User: The target is a Roadblock/LAMTOR2 domain-containing protein from Methanosarcinales, possibly a single domain of it, and the binder is an antibody Fv.

Target sequence: MTTMNALNQTLSDLHVRAAIEASAIVSRNGVLITANAPKDASLFAAMAATMLGAAEITAEGLHRKVPDRMIVESRYGRLIVTGAGRKMLLATLINPNTNLGMVLVEIEKTTENIVNIVERIRKLN

Starting binder: VH: EVQLQQSGAELVKPGASVKLSCKASGYSIDRLIIYWVKQRPGQGPEWIGEIIPVLDVEKFNEKFKSKATLTVDKSSSTAYIQLSSLTSEDSAVYYCSSNPIDKGEFIPFAYWGQGTTLTVSS VL: DVVMTQTPKFLLVSAGDRVTITCKASQSVSKYLAWYQQKPGQSPKLLIYYASKRFTGVPDRFTGSGYGTDFTFTISAVQAEDLAVYFCQQTFKDPLTFGGGTKLEIK

The predicted pose of the binder on its target:
């Protein structure tokens, strides 16, 4: 399976296992890598990278460690941004009725798979 | 539109190395995937490998893994292939090809450079 | 490796003829098959992707169909400018393999 197909498949698998409205794999500088979303995936990616970047700056200003994830919670849904290795982020959007604990478990599995896909490629080179 | 401009023809001796370039314009190279393809006369193309600059990873056809090295210089928006230990079997036209990864439908090998002819002659 | 077997290797036809080229994959590649045109002295040009979708600017006389292992490329009414070599390629599984090509000549 090609690298891009494998990364896209991790999002498809996540959507099968959890009630996800949208998801994207994004570089930490805001480049969309791949998405499973109805539209505006590039804007979604840029927003996710900006939000995690702001959280990193805030933690640094408070002399705290860089956060592993960011959750924006509202009555209309949740946006979850999670690190996937040093260069990538996984962004997910879930509706307010979705069980957060179950989704976080599936997100963690997905980020591990994303890292393994990229790390396996580097080992083979 | 993505445009790919490749370096000029090369004539080299067996055993040498050569580095061929592919300059991307019209789109940020950090948002592209870059493929390299070898084509000998009268034969179908062969995929050498690809590089995804934003991920800092490259992937090779096993046939070419010890022959080719793929790199990108983001500051000059240029991708490179280095071919080592050249033999007459390496004489071919080498193409770069590309597509955006972050816009619209993912369409592999959508855009092609003009090709670089490599001749390995004793 | 997925072996792409392309037939025929050569076609000599008249302008206006219907041309059909087939590509068989040694294992399923789902819809992930592309067709390219390479005119003499030029680089390949993408015509069809995902088995049946025409790339931007490609005339509607060029069509593709198929799924899995058996794929067909058709030119409904050949024009003189269609003189080229045509290749299929699977984009499903590494290494990304091409067919051997079909040389199309016009009488």
């Amino acid at each position: 399976m090609t690298t891009m197909n494998a990364l896209n498949q991790t999002l498809s698998d996540l959507h099968v296992r959890a009630a996800i409205e949208a998801s994207a794999i994004v570089s930490r500088n805001g480049v969309l890598i791949t998405a499973n979303a109805p539209k505006d995936a590039s804007l979604f990616a840029a927003m996710a990278a900006t939000m995690l970047g702001a959280a990193e700056i805030t933690a640094e200003g408070l002399h705290r460690k860089v956060p592993d994830r960011m959750i924006v919670e509202s009555r209309y849904g949740r946006l979850i941004v999670t690190g996937a290795g040093r260069k990538m982020l996984l962004a997910t959007l879930i509706n307010p009725n979705t069980n957060l604990g179950m989704v976080l478990v599936e997100i963690e599995k997905t980020t591990e798979n994303i890292v393994n896909i990229v790390e396996r490629i580097r080992k083979l080179n | 539109e993505v445009q790919l401009q490749q370096s000029g023809a090369e004539l080299v001796k067996p055993g040498a190395s050569v580095k061929l370039s592919c300059k991307a314009s019209g789109y940020s190279i950090d948002r592209l995937i870059i493929y390299w393809v070898k084509q000998r006369p009268g034969q179908g193309p062969e995929w050498i490998g690809e590089i995804i600059p934003v991920l800092d990873v490259e992937k090779f056809n096993e046939k070419f893994k010890s022959k080719a090295t793929l790199t990108v210089d983001k500051s000059s928006s240029t991708a490179y292939i280095q071919l080592s230990s050249l033999t007459s079997e390496d004489s071919a036209v080498y193409y770069c090809s590309s597509n955006p990864i972050d816009k619209g439908e993912f369409i592999p090998f959508a855009y092609w450079g003009q090709g670089t002819t490599l001749t390995v002659s004793s | 490796d997925v072996v792409m077997t392309q037939t025929p290797k050569f076609l000599l036809v008249s302008a206006g003829d219907r041309v059909t080229i087939t590509c068989k994959a040694s294992q399923s590649v789902s819809k992930y098959l592309a067709w390219y045109q390479q005119k003499p002295g030029q680089s390949p040009k993408l015509l069809i992707y995902y088995a049946s979708k025409r790339f931007t600017g490609v005339p509607d006389r060029f069509t593709g169909s198929g799924y899995g292992t058996d794929f067909t490329f058709t030119i409904s009414a050949v024009q003189a400018e269609d003189l080229a070599v045509y290749f299929c390629q699977q984009t499903f599984k590494d290494p990304l393999t091409f067919g051997g090509g079909t040389k199309l000549e016009i009488k």

Where is the site?

Model: It combines the target's N-terminus, including helical Met4, a loop and strand from Asn29 to Ala35, and the C-terminal helix around Ile121 and Arg122. Heavy-chain loops supply most of the starting contacts. Numbering is sequential along each chain, not an antibody scheme. All structures and outcomes here are computed, and none is measured.

User: Can I order heavy D30V without losing binding?

Model: No, predicted binding drops sharply. Asp30, in CDR-H1, hydrogen bonds to target Asn29. Valine cannot make that bond, which may contribute, and the mutant has no reliable pose.

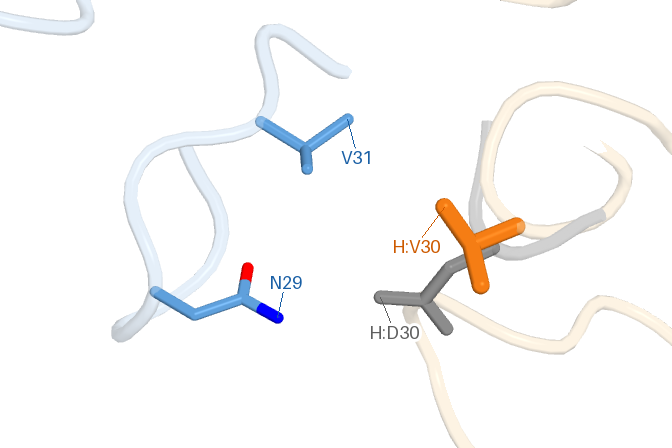
Heavy D30V near target Asn29 and Val31, with the old side chain gray, the new one orange and target residues blue. Each close-up shows one of several predicted models, with close polar atoms joined by dashes; the text goes by what most predictions agree on, which may be fewer bonds.

User: Is heavy I33Y expected to keep, gain or lose binding?

Model: It is expected to lose a great deal. Heavy Ile33, also in CDR-H1, only grazes target Met4. The model cannot place the mutant with confidence, perhaps because tyrosine is too bulky there.

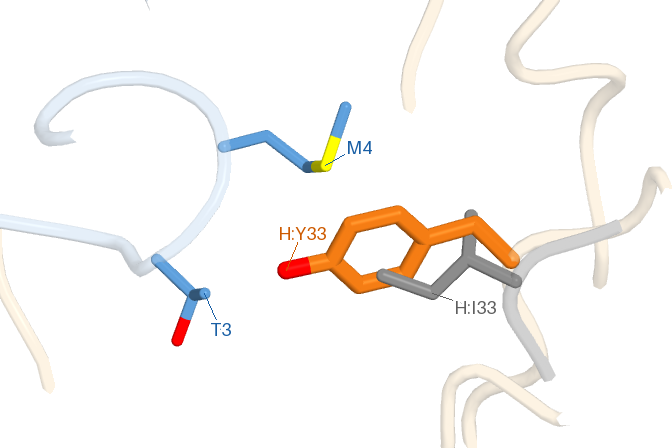
Heavy I33Y, laid onto the parent's pose, near target Thr3 and Met4.

User: Assess whether heavy V57I/D102Y damages binding.

Model: It doesn't; predicted binding improves greatly, and this becomes the parent sequence. In CDR-H3, Asp102 touches target Leu32 and makes a backbone hydrogen bond to Ser42, whereas Tyr102 lies against target Leu32, Thr34, Ala35 and Ala41. A broad ring plausibly suits this mostly nonpolar patch better than a charge.

In CDR-H2, Val57 rests on target Ile121 and Arg122, while Ile57 meets Val118. Hydrogen bonds shift too: heavy Lys59 moves from target Met1 to Thr3, heavy Leu55's backbone moves from Arg122 to Lys87, and heavy Asp30 releases Asn29. Neither substitution can be credited alone.

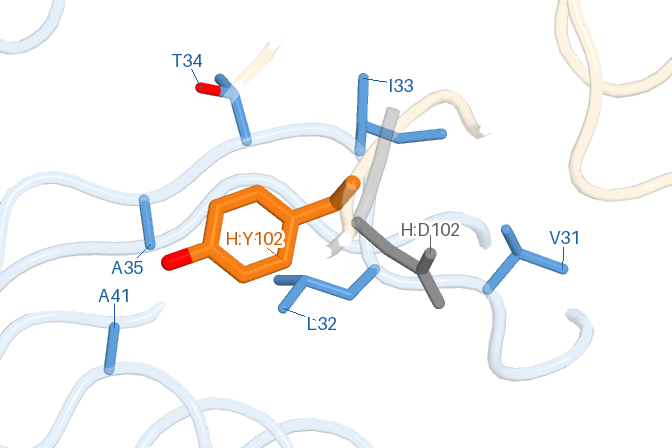
Heavy D102Y with target Leu32, Thr34, Ala35 and Ala41.

User: Could I order heavy Y102K/F106Y and keep binding?

Model: No, the model predicts a large loss and finds no dependable pose. Lysine replaces the ring covering the target's Leu32 patch with a flexible, charged chain. Phe106, also in CDR-H3, sits against target Met4, where an added hydroxyl may be unwelcome. Either could be responsible.

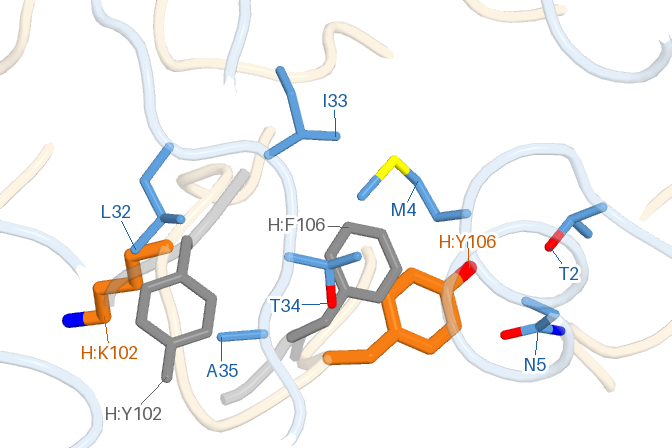
Heavy Y102K/F106Y, laid onto the parent's pose, near target Met4, Leu32 and Thr34.

User: Should heavy L55P/I57L keep, gain or lose binding?

Model: It is predicted to lose heavily, with no convincing pose. Heavy Leu55 nestles against target Ile33 and Met88 and bonds to Lys87 through its backbone, while heavy Ile57 touches Val118. Proline could distort CDR-H2, and leucine moves the branch point at 57, but their effects cannot be separated.

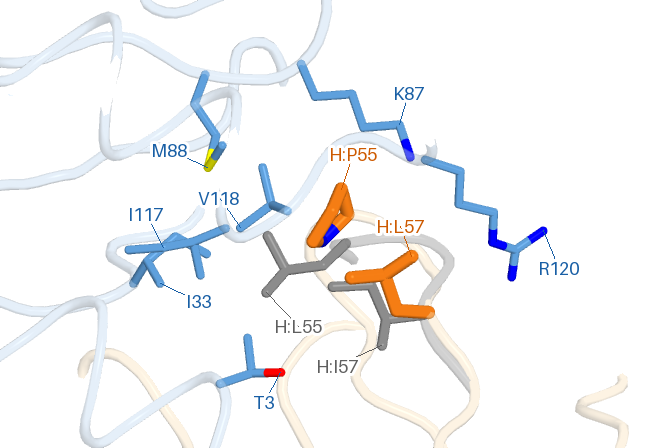
Heavy L55P/I57L, laid onto the parent's pose, near target Ile33, Lys87, Met88 and Val118.

User: Assess whether heavy Y102I harms binding.

Model: It does; predicted binding suffers badly, and the pose becomes uncertain. Isoleucine is hydrophobic but probably cannot span target Leu32, Thr34, Ala35 and Ala41 as tyrosine does. This single substitution suggests that nonpolar character alone is insufficient.

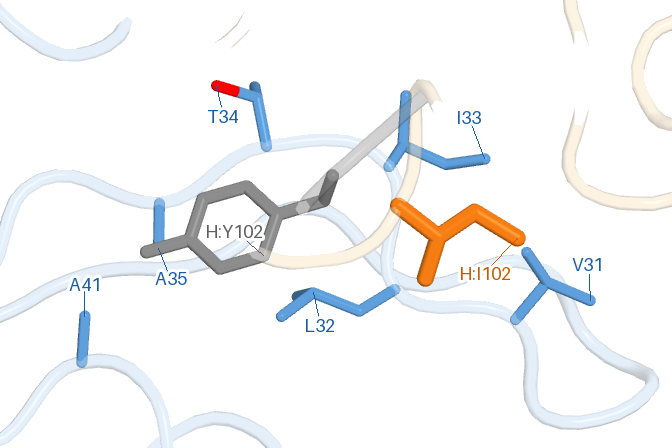
Heavy Y102I, laid onto the parent's pose, near target Leu32, Thr34, Ala35 and Ala41.

User: Is heavy I101L safe to order?

Model: Yes, predicted binding improves, making this the parent sequence. Both side chains at this CDR-H3 position touch target Met4 and Ile33. Nearby, heavy Ile52 gains contact with Met4, and heavy Val54 leaves target Ile33. Leucine's shape may fit this hydrophobic spot better, though the contacts do not settle why.

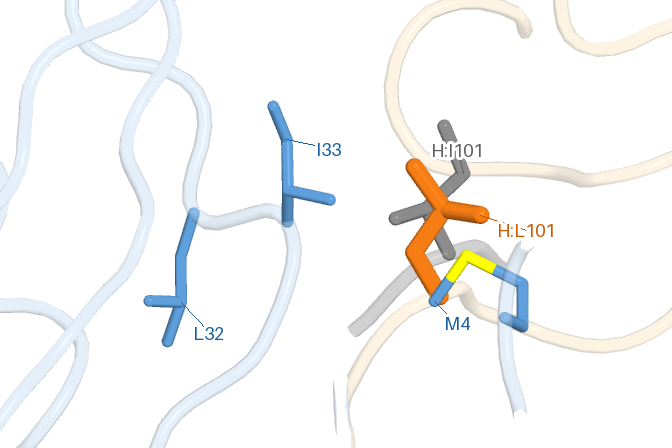
Heavy I101L with target Met4, Leu32 and Ile33.

User: Do you expect heavy Y102P to keep, gain or lose binding?

Model: The prediction is a severe loss, with no trustworthy pose. Proline removes the aromatic surface lying on target Leu32, Thr34 and Ala35, and may also constrain CDR-H3 unfavorably.

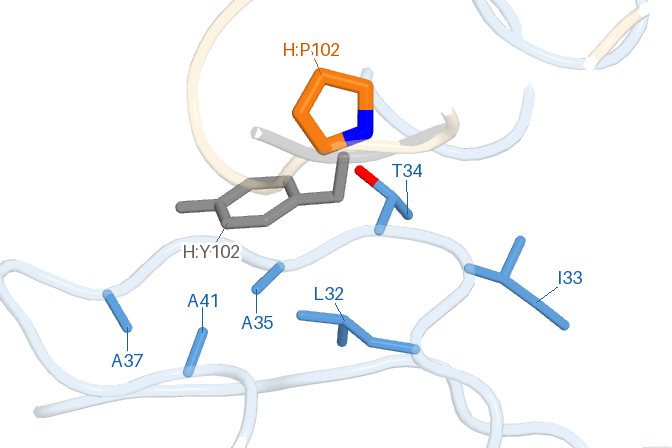
Heavy Y102P, laid onto the parent's pose, near target Leu32, Thr34 and Ala35.

User: Assess whether light L96F damages binding.

Model: It does; modelled binding weakens. Leu96, in CDR-L3, only brushes target Thr2, while phenylalanine presses against it. Some other contacts form, but heavy Ile52 loses target Met4, heavy Leu101 loses target Ile33, and light Thr91 loses its backbone hydrogen bond to Asn5. The larger ring seems to gain a local contact at the expense of central packing.

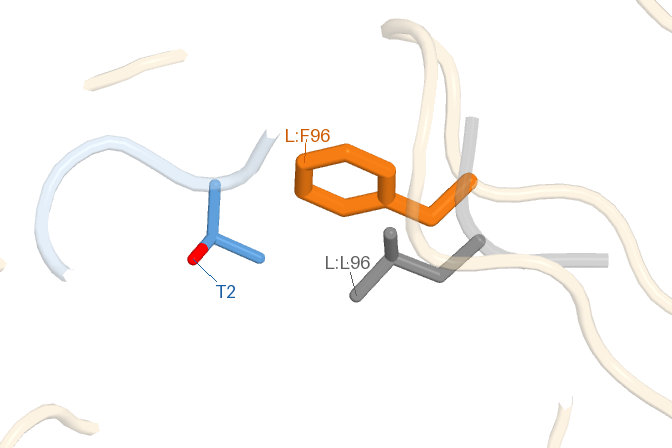
Light L96F beside target Thr2.

User: Can I order light F92S without losing binding?

Model: Yes, predicted binding holds about steady, and the parent sequence stays. This CDR-L3 position bonds to target Thr2 backbone to backbone, which serine also manages. Elsewhere, heavy Asp56 gains a salt bridge to target Lys87 and heavy Ile57 reaches Ile121, while heavy Ile52 loses Met4.

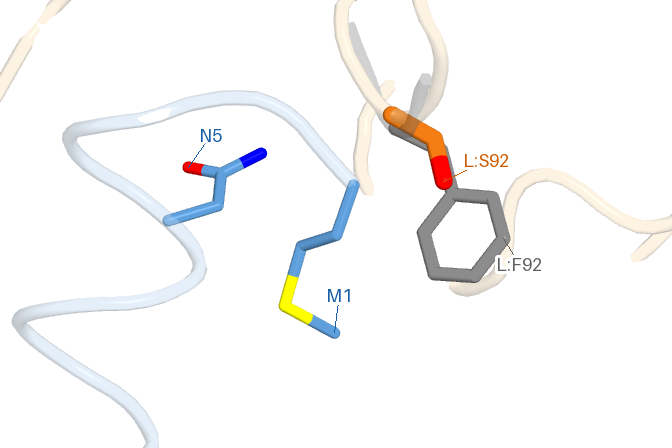
Light F92S near target Met1 and Asn5.

User: Is heavy D30L likely to keep, gain or lose binding?

Model: It is likely to lose binding in the model. In this parent, Asp30 only skims target Asn29 and Val31, as does leucine, so the contacts do not explain the drop. Given the valine result, this position may prefer a polar side chain.

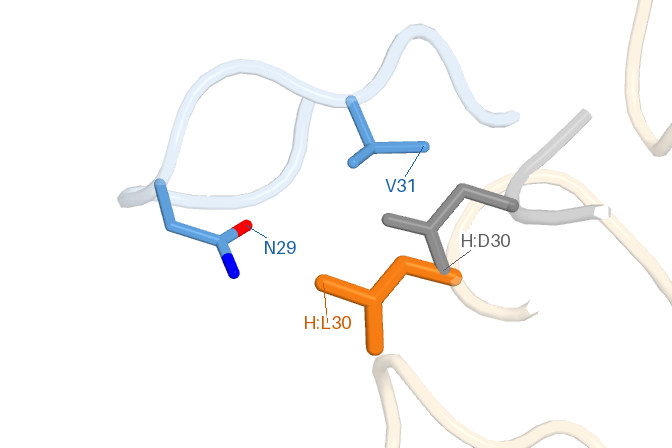
Heavy D30L near target Asn29 and Val31.

User: Assess whether heavy L55N/Y102L hurts binding.

Model: It does; predicted binding falls steeply, and no pose is reliable. Asparagine puts a polar amide where heavy Leu55 meets hydrophobic target Ile33, Met88 and Val118. Leucine at 102 removes the ring from the target's Leu32 patch. Both are plausible causes, and this pair cannot distinguish them.

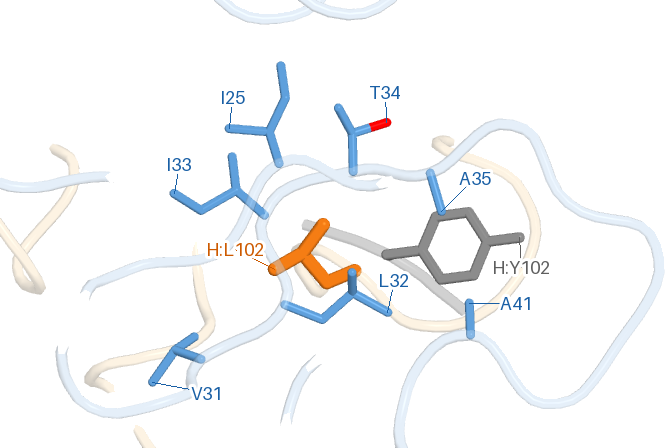
Heavy Y102L, laid onto the parent's pose, near target Leu32, Thr34 and Ala35.

User: Could I order light F92M and retain binding?

Model: Yes, binding is expected to stay about the same, so the parent sequence is unchanged. Methionine keeps the backbone bond to target Thr2, and its backbone adds another to Asn5. As with serine, the main chain appears to matter more than the side chain.

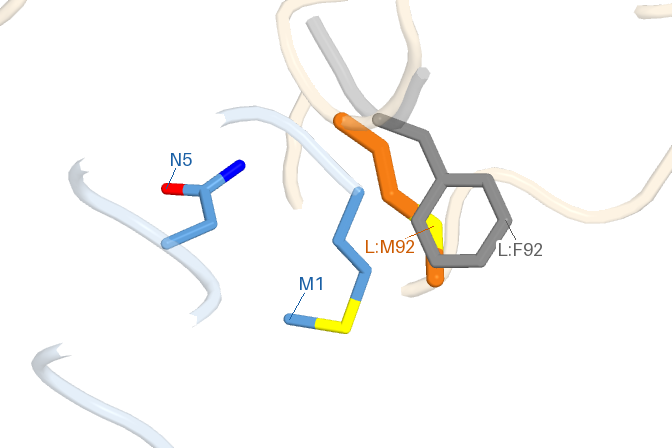
Light F92M near target Met1 and Asn5.

User: Would heavy E58A keep, gain or lose binding?

Model: It is predicted to gain, and it becomes the parent sequence. Glu58, in CDR-H2, has no persistent target contact in the preceding parent, whereas Ala58 hydrogen bonds through its backbone to target Asn125. Heavy Ile57 also picks up target Ile121, and heavy Asp30 regains its bond to Asn29. Removing a long, charged side chain may let the loop settle against the target's C-terminus.

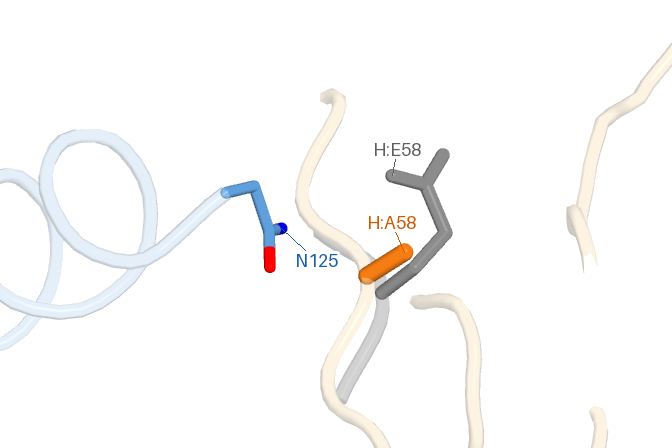
Heavy E58A beside target Asn125.

User: Assess whether light K93Q damages binding.

Model: It doesn't; predicted binding is essentially stable, and the substitution is not carried forward. Lys93, in CDR-L3, lightly touches target Met1 and Thr2, while glutamine rests against Met1. Light Phe92 gains a backbone bond to target Asn5, but heavy Tyr102 loses Ala41. The positive charge seems dispensable.

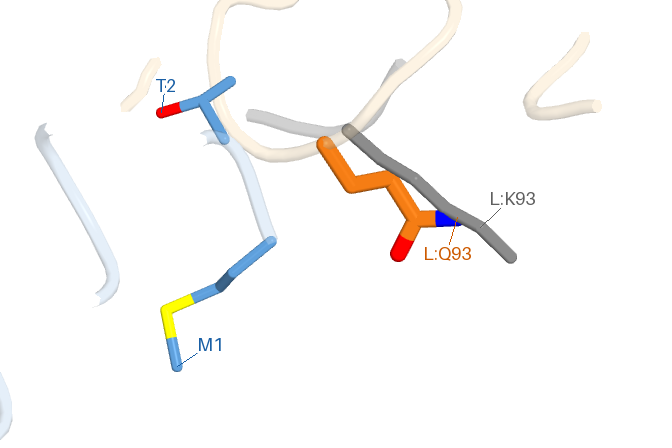
Light K93Q near target Met1 and Thr2.

User: Which design is best overall?

Model: Heavy V57I/E58A/I101L/D102Y with the original light chain. Its predicted binding is far better than the starting design's, and its interface is modelled with confidence.

Final binder: VH: EVQLQQSGAELVKPGASVKLSCKASGYSIDRLIIYWVKQRPGQGPEWIGEIIPVLDIAKFNEKFKSKATLTVDKSSSTAYIQLSSLTSEDSAVYYCSSNPLYKGEFIPFAYWGQGTTLTVSS VL: DVVMTQTPKFLLVSAGDRVTITCKASQSVSKYLAWYQQKPGQSPKLLIYYASKRFTGVPDRFTGSGYGTDFTFTISAVQAEDLAVYFCQQTFKDPLTFGGGTKLEIK

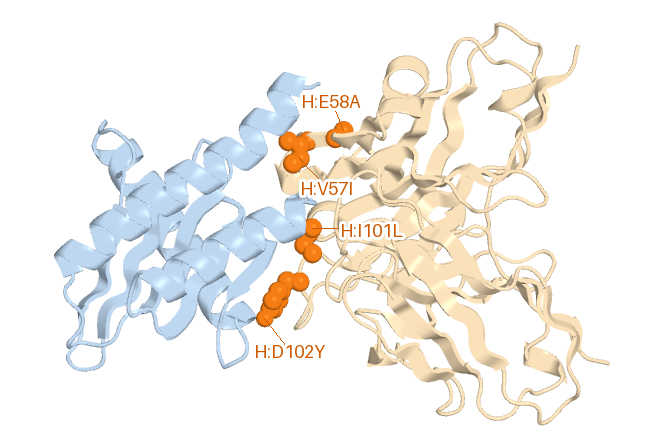
The whole final complex, with the target pale blue, the binder pale orange and side chains that differ from the start as orange spheres.

User: What does this target want from a binder?

Model: The predictions favor well-shaped hydrophobic packing from the heavy chain. In CDR-H3, that means tyrosine at 102 across target Leu32, Thr34, Ala35 and Ala41, leucine at 101 against Met4 and Ile33, and phenylalanine at 106 on Met4. In CDR-H2, Leu55 meets target Ile33 and Met88, Ile57 meets the C-terminal helix, and a small alanine at 58 accompanies a backbone bond to Asn125. The preferences at heavy 55, 57 and 106 are less certain, since those positions change only in pairs.

Aspartate is favored at heavy 30, near target Asn29. Light 92 contributes through its backbone and tolerates varied side chains, and light 93 accepts glutamine. The predictions argue against isoleucine or proline at heavy 102, valine or leucine at heavy 30, and bulky rings at heavy 33 or light 96.